Researcher: How does a nanobody grip a helical surface where greasy side chains and bare glycines lie beside charged groups? That is the problem posed by this site on FliS, a flagellar protein from Bacillaceae.

The target sequence is: MKMQLTNTEVGMLLIHMGIMRKEIKKALKRNYSLSEAKRQLACYDSIIDLLGRVVDDTKKLCDIDFSDEQKEMLASFIYSYTTIIKQEAGREKIDASDILQAFENIAARLEGGRHAYAETI

The starting nanobody is: QVQLAESGGGLVQPGGSLRLSCSASGGIDDIIIMGWYRQAPGKQRELVASILIKSGKFTNYADSVKGRFTISRDNVEKRVYLEMNNLKPEDTAVYYCNALKDGKDYWGQGTQVTVSS

Modeller: Every structure and binding effect here comes from prediction, not from laboratory measurement. Numbering is sequential along each chain, with no antibody scheme. Each variant builds on the running best, initially the starting nanobody.

Researcher: How would binding shift if the binder took on L100G, in CDR3?

Modeller: It would likely weaken sharply. Leu100 rests on the target's Gly18, while glycine makes no lasting contact. A helical glycine leaves room for a partner's side chain, and that space probably goes unfilled.

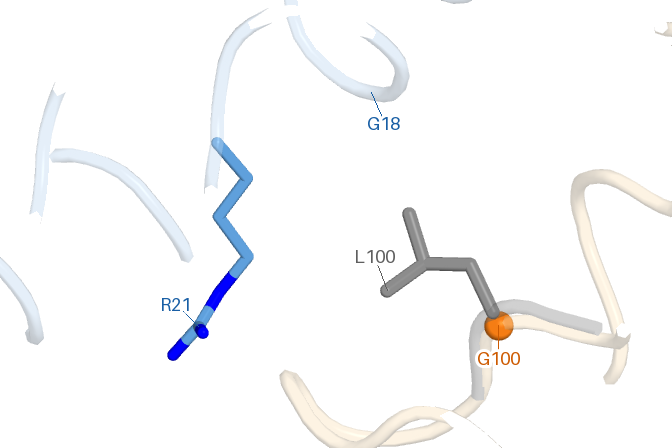
L100G near target Gly18 and Arg21, with the old side chain gray, the new one orange and target residues blue. The close-ups each come from a single predicted structure, whose polar contacts are dashed; the text follows the consensus of the predictions, so the two can differ.

Researcher: Is the variant with I32L in CDR1 and G56P and F58V in CDR2 stronger or weaker than the running best?

Modeller: Stronger, by prediction, so all three carry forward. Position 32 still meets the target's Leu14. Valine trades phenylalanine's contacts with target Thr8 and Met12 for Ile15, keeping Gly11. Proline may stiffen the loop, where Ser55 gains a hydrogen bond to target Asn7. No single change can take the credit.

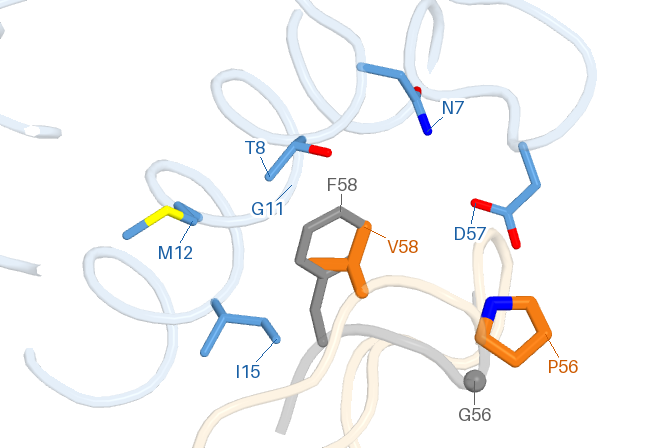
F58V and G56P with target Asn7, Thr8, Gly11, Met12, Ile15 and Asp57.

Researcher: Before I order K54L, S55G and D102S together, do they hurt binding?

Modeller: Yes, predicted binding suffers badly. Leucine cannot make Lys54's hydrogen bond to the target's Gly52 backbone, and glycine drops Ser55's bonds to target Asn7 and Asp57. Position 102 has no stable contact either way, so I suspect the CDR2 losses.

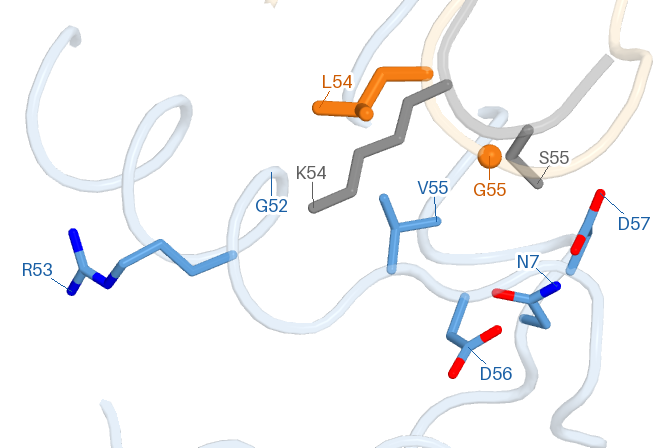
K54L and S55G with target Asn7, Gly52, Val55 and Asp57.

Researcher: What would G103S do, in CDR3?

Modeller: It would probably strengthen binding, and it joins the running best. Glycine only grazes the target's Arg21, whereas Ser103 hydrogen-bonds to it through the backbone. The starting design has that bond with glycine, so serine may simply steady the loop.

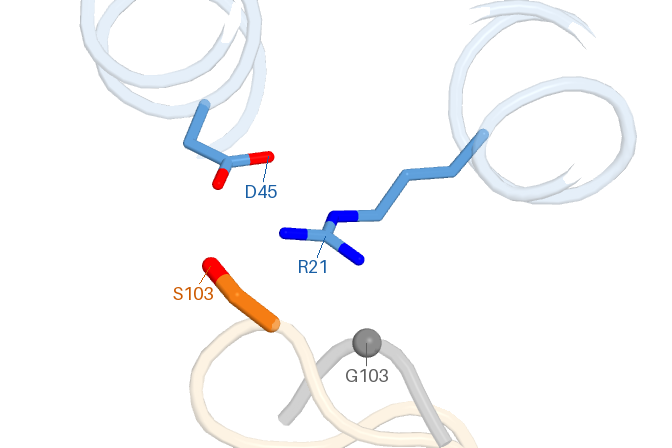
G103S with target Arg21 and Asp45.

Researcher: Is the variant with S50A, L52E and T59Y, all in CDR2, stronger or weaker?

Modeller: Much weaker, in the prediction. Positions 50 and 59 keep their contacts, but Leu52 covers the target's Gly11, Leu14 and Ile15, while glutamate meets Leu14 and Val55. A charge against this greasy patch is the likeliest cost.

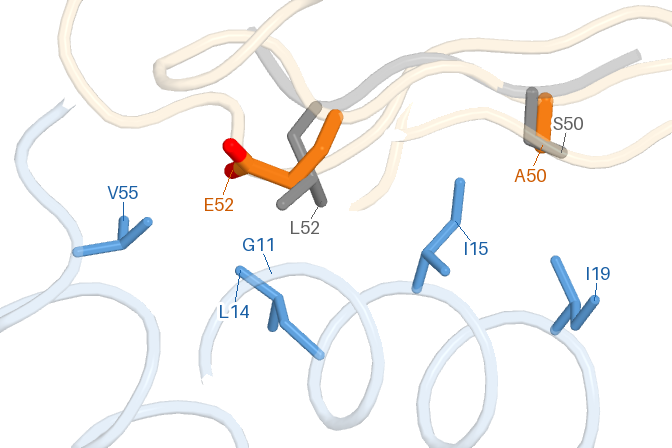
L52E and S50A with target Gly11, Leu14, Ile15, Ile19 and Val55.

Researcher: Does S50Y with S103Y hurt binding?

Modeller: Yes, it is expected to suffer heavily. Tyr50 extends from the target's Ile15 to Ile19, which the binder's Leu47 loses. Tyr103 gives up the backbone bond to target Arg21, but lies against Arg21, Asp45 and Ile48 and bonds to Asp49. The added contacts don't explain the drop.

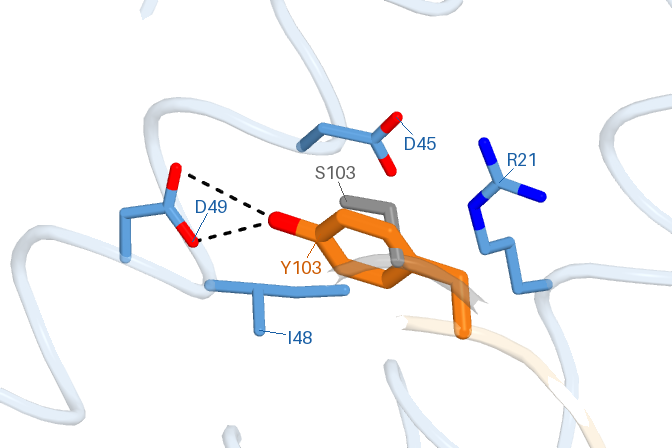
S103Y with target Arg21, Asp45, Ile48 and Asp49.

Researcher: How would binding shift with L32V, V58Q and S103W?

Modeller: It would likely fall a long way. Positions 32 and 58 still meet the target's Leu14 and Gly11. Trp103 keeps the backbone bond to target Arg21 and spreads over Asp45, Ile48 and Asp49, but Ser55 loses its bond to target Asn7. The cause is unclear.

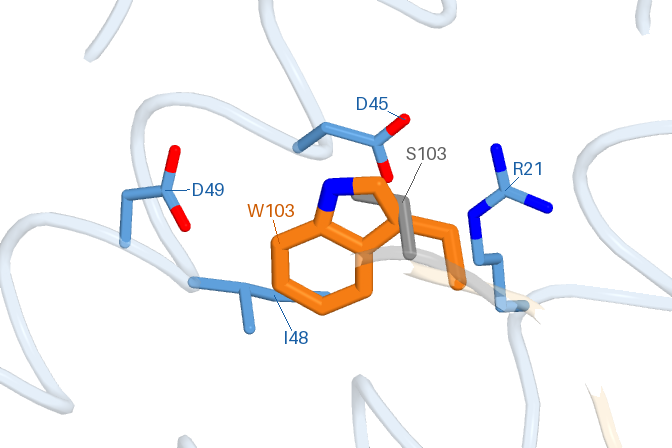
S103W with target Arg21, Asp45, Ile48 and Asp49.

Researcher: Is K54W alone stronger or weaker than the running best?

Modeller: Far weaker by prediction, with no reliable placement on the target. Lys54 bonds to the backbone of target Gly52 and Arg53 and leans on Val55. An amine on a flexible chain suits the exposed carbonyls at a helix end, and a rigid indole probably cannot substitute.

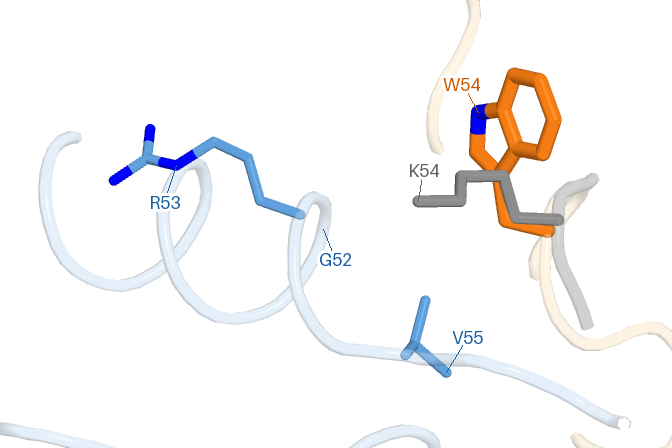
K54W laid onto the earlier design's pose, with target Gly52, Arg53 and Val55.

Researcher: Would L52N, K54F and L100F together hurt binding?

Modeller: Yes, severely in the model, which finds no convincing arrangement. Asparagine puts a polar group on the greasy patch, Lys54's amine disappears, and a ring replaces the leucine over target Gly18. Their effects cannot be separated.

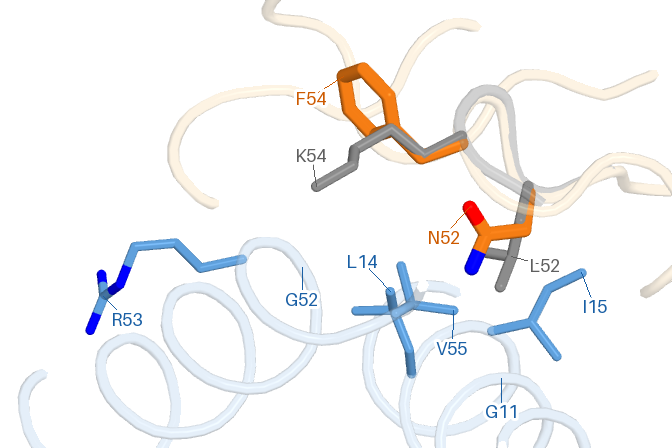
K54F and L52N laid onto the earlier design's pose, with target Gly11, Leu14, Ile15, Gly52, Arg53 and Val55.

Researcher: What would P56A with V58F do?

Modeller: Binding would likely weaken. Phenylalanine regains the target's Thr8 and Met12, but alanine loses proline's light touch on target Asp57, and Ser55 loses its bond to target Asn7. Loop shape may matter more here than coverage.

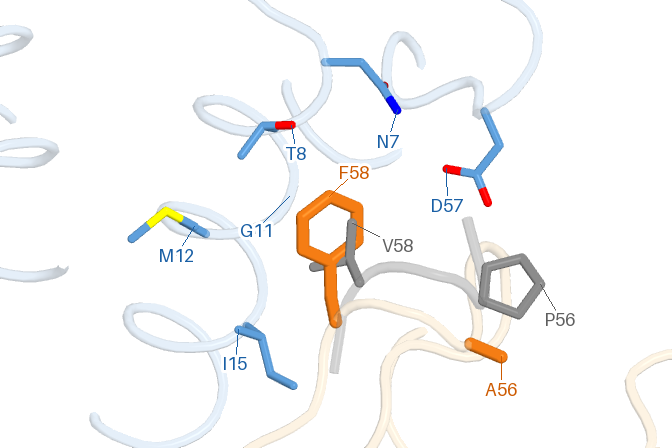
V58F and P56A with target Asn7, Thr8, Gly11, Met12, Ile15 and Asp57.

Researcher: Is the variant with I51V, L52I and S103G stronger or weaker?

Modeller: Weaker, as modelled. Val51 loses a faint contact with the target's Ile15, Ile52 keeps leucine's partners and adds target Val55, and Gly103 retains its backbone bond. Lys54 slips off Val55. Undoing the earlier serine gain may contribute.

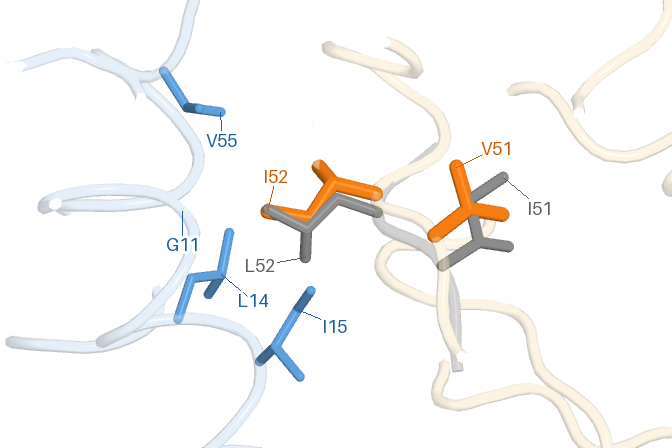
L52I and I51V with target Gly11, Leu14, Ile15 and Val55.

Researcher: Before K57R goes on the order sheet, does it hurt?

Modeller: No, it is predicted to be essentially neutral, and Lys57 stays. Both side chains are positive and only skim the target's Asp57.

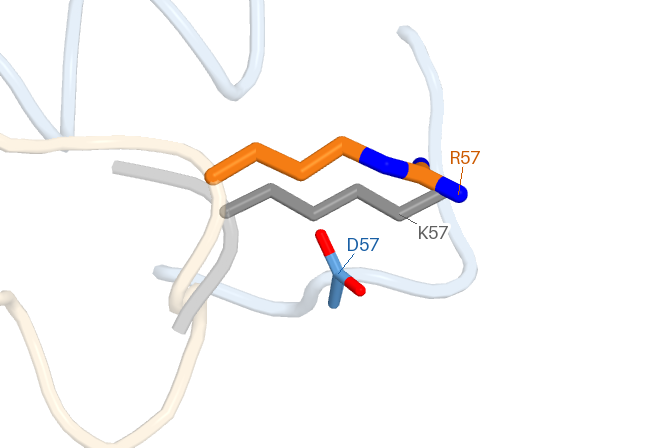
K57R with target Asp57.

Researcher: How would binding respond to L52F with L100N?

Modeller: It would likely drop steeply, and the binder's placement becomes uncertain. A ring may crowd the target's Gly11, Leu14 and Ile15, while asparagine offers a poor nonpolar cover for Gly18.

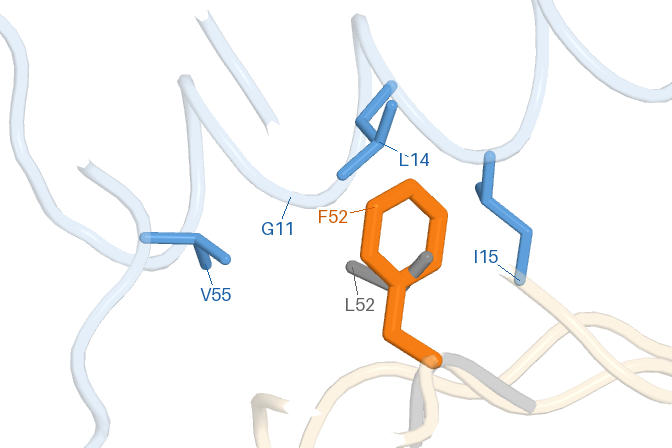
L52F laid onto the earlier design's pose, with target Gly11, Leu14, Ile15 and Val55.

Researcher: And is L52F with L100Y stronger or weaker than the running best?

Modeller: Much weaker in the prediction, again without a trustworthy pose. The shared Phe52 is suspect, but both variants also replace Leu100 over the target's Gly18.

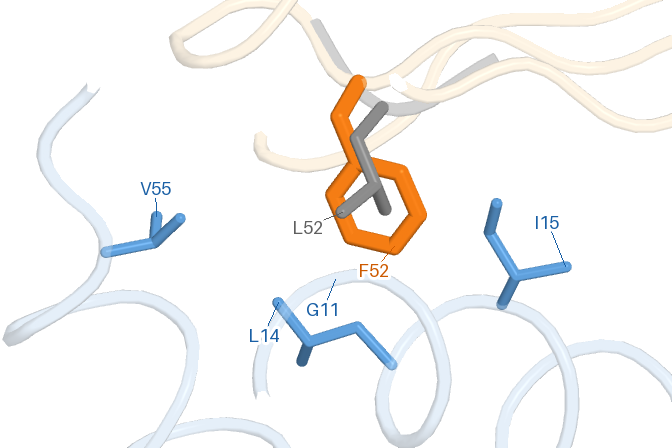
L52F with target Gly11, Leu14, Ile15 and Val55.

Researcher: Do K54Y, S55Y and L100Y together hurt binding?

Modeller: Yes, greatly, according to the model, which cannot settle on a complex. Bulky rings replace Leu100 and the CDR2 residues that bond to the target's Gly52, Arg53, Asn7 and Asp57. Losing Lys54 may be enough.

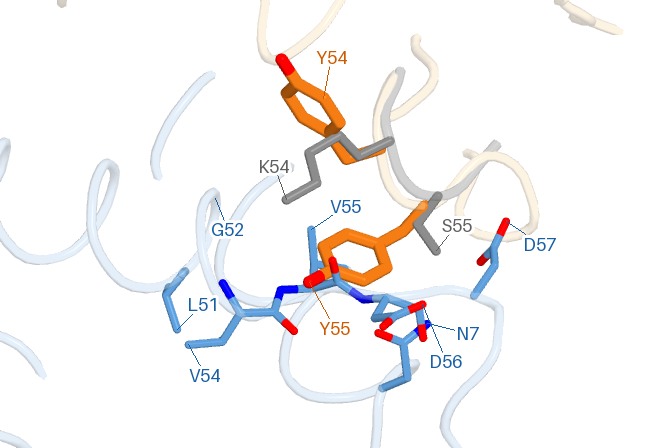
S55Y and K54Y laid onto the earlier design's pose, with target Asn7, Gly52, Val55 and Asp57.

Researcher: How would binding shift with L100F and S103H?

Modeller: It would probably strengthen, and both carry forward. Phe100 keeps leucine's contact with the target's Gly18 and reaches Arg21 and Ile48. His103 keeps serine's backbone bond to target Arg21, lies against Arg21 and Asp45, and hydrogen-bonds to Asp49. The pair seems to suit this mixed greasy and charged surface, though neither is isolated. Phe100's earlier poor showing may reflect its companion changes.

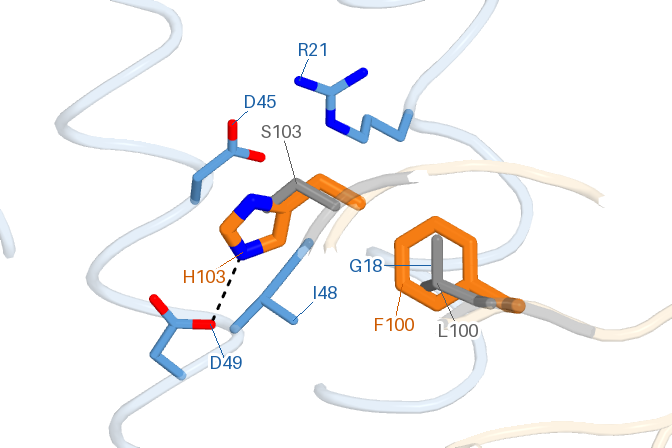
S103H and L100F with target Gly18, Arg21, Asp45, Ile48 and Asp49.

Researcher: Is the variant with I33L in CDR1 and S55L stronger or weaker?

Modeller: Neither, it is predicted to be about on par, so the running best stands. Leu33 keeps the target's Ile15 and adds Gly18. Leu55 swaps serine's hydrogen bonds for nonpolar contact with target Asn7, Val55 and Asp57, and Lys57 gains a bond to target Thr8. These gains may offset the lost bonds.

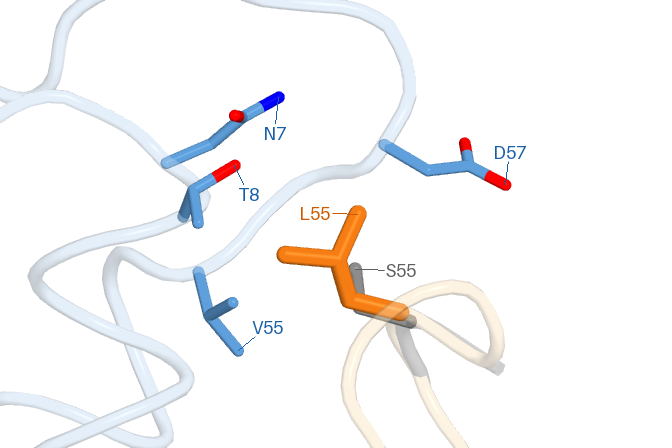
S55L with target Asn7, Thr8, Val55 and Asp57.

Researcher: Does T59V hurt binding?

Modeller: No, it is expected to make little difference, and Thr59 stays. These similarly shaped side chains only brush the target's Ile15, so the hydroxyl seems unimportant.

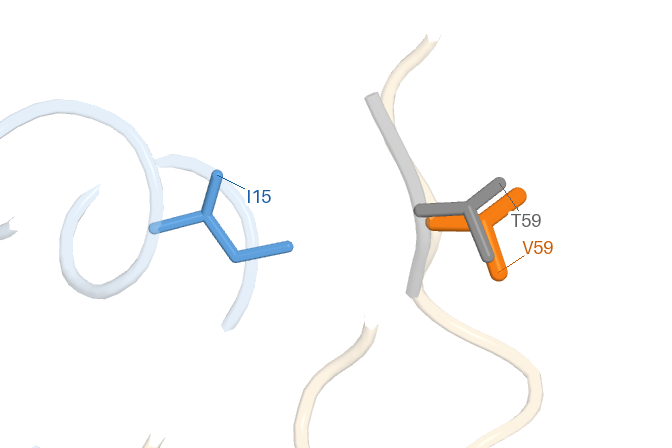
T59V with target Ile15.

Researcher: Which design comes out best overall?

Modeller: The one carrying I32L, G56P, F58V, L100F and G103H relative to the start. Its modelled interface is confident, and its predicted binding is far better than the starting nanobody's.

Its sequence is: QVQLAESGGGLVQPGGSLRLSCSASGGIDDILIMGWYRQAPGKQRELVASILIKSPKVTNYADSVKGRFTISRDNVEKRVYLEMNNLKPEDTAVYYCNAFKDHKDYWGQGTQVTVSS

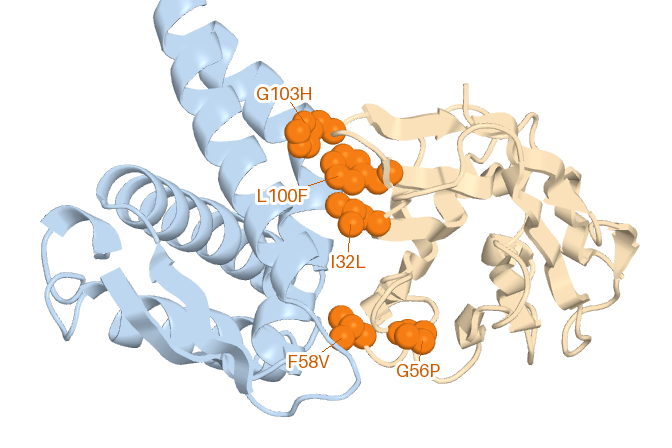
The final complex, with the target pale blue, the binder pale orange and side chains that differ from the start as orange spheres.

Researcher: So what does this target want from a binder?

Modeller: The predictions favor nonpolar cover along the target helix from Gly11 to Ile19, supplied by the binder's Ile33, Leu47, Leu52 and Val58, with a small Ser50 and with Pro56 in the loop. They favor Lys54 bonding to the target's Gly52 backbone, and Ser55 bonding to target Asn7 and Asp57, although leucine at 55 is tolerated alongside I33L. In CDR3, they favor Phe100 over target Gly18 and Ile48, paired with His103 bridging target Arg21 and Asp49. Binder positions 57 and 59 accept conservative changes.

The predictions argue against replacing Lys54 or stripping the side chain from position 100. With less certainty, since the changes come in groups, they disfavor polar or aromatic residues at 52 and tyrosine or tryptophan at 103.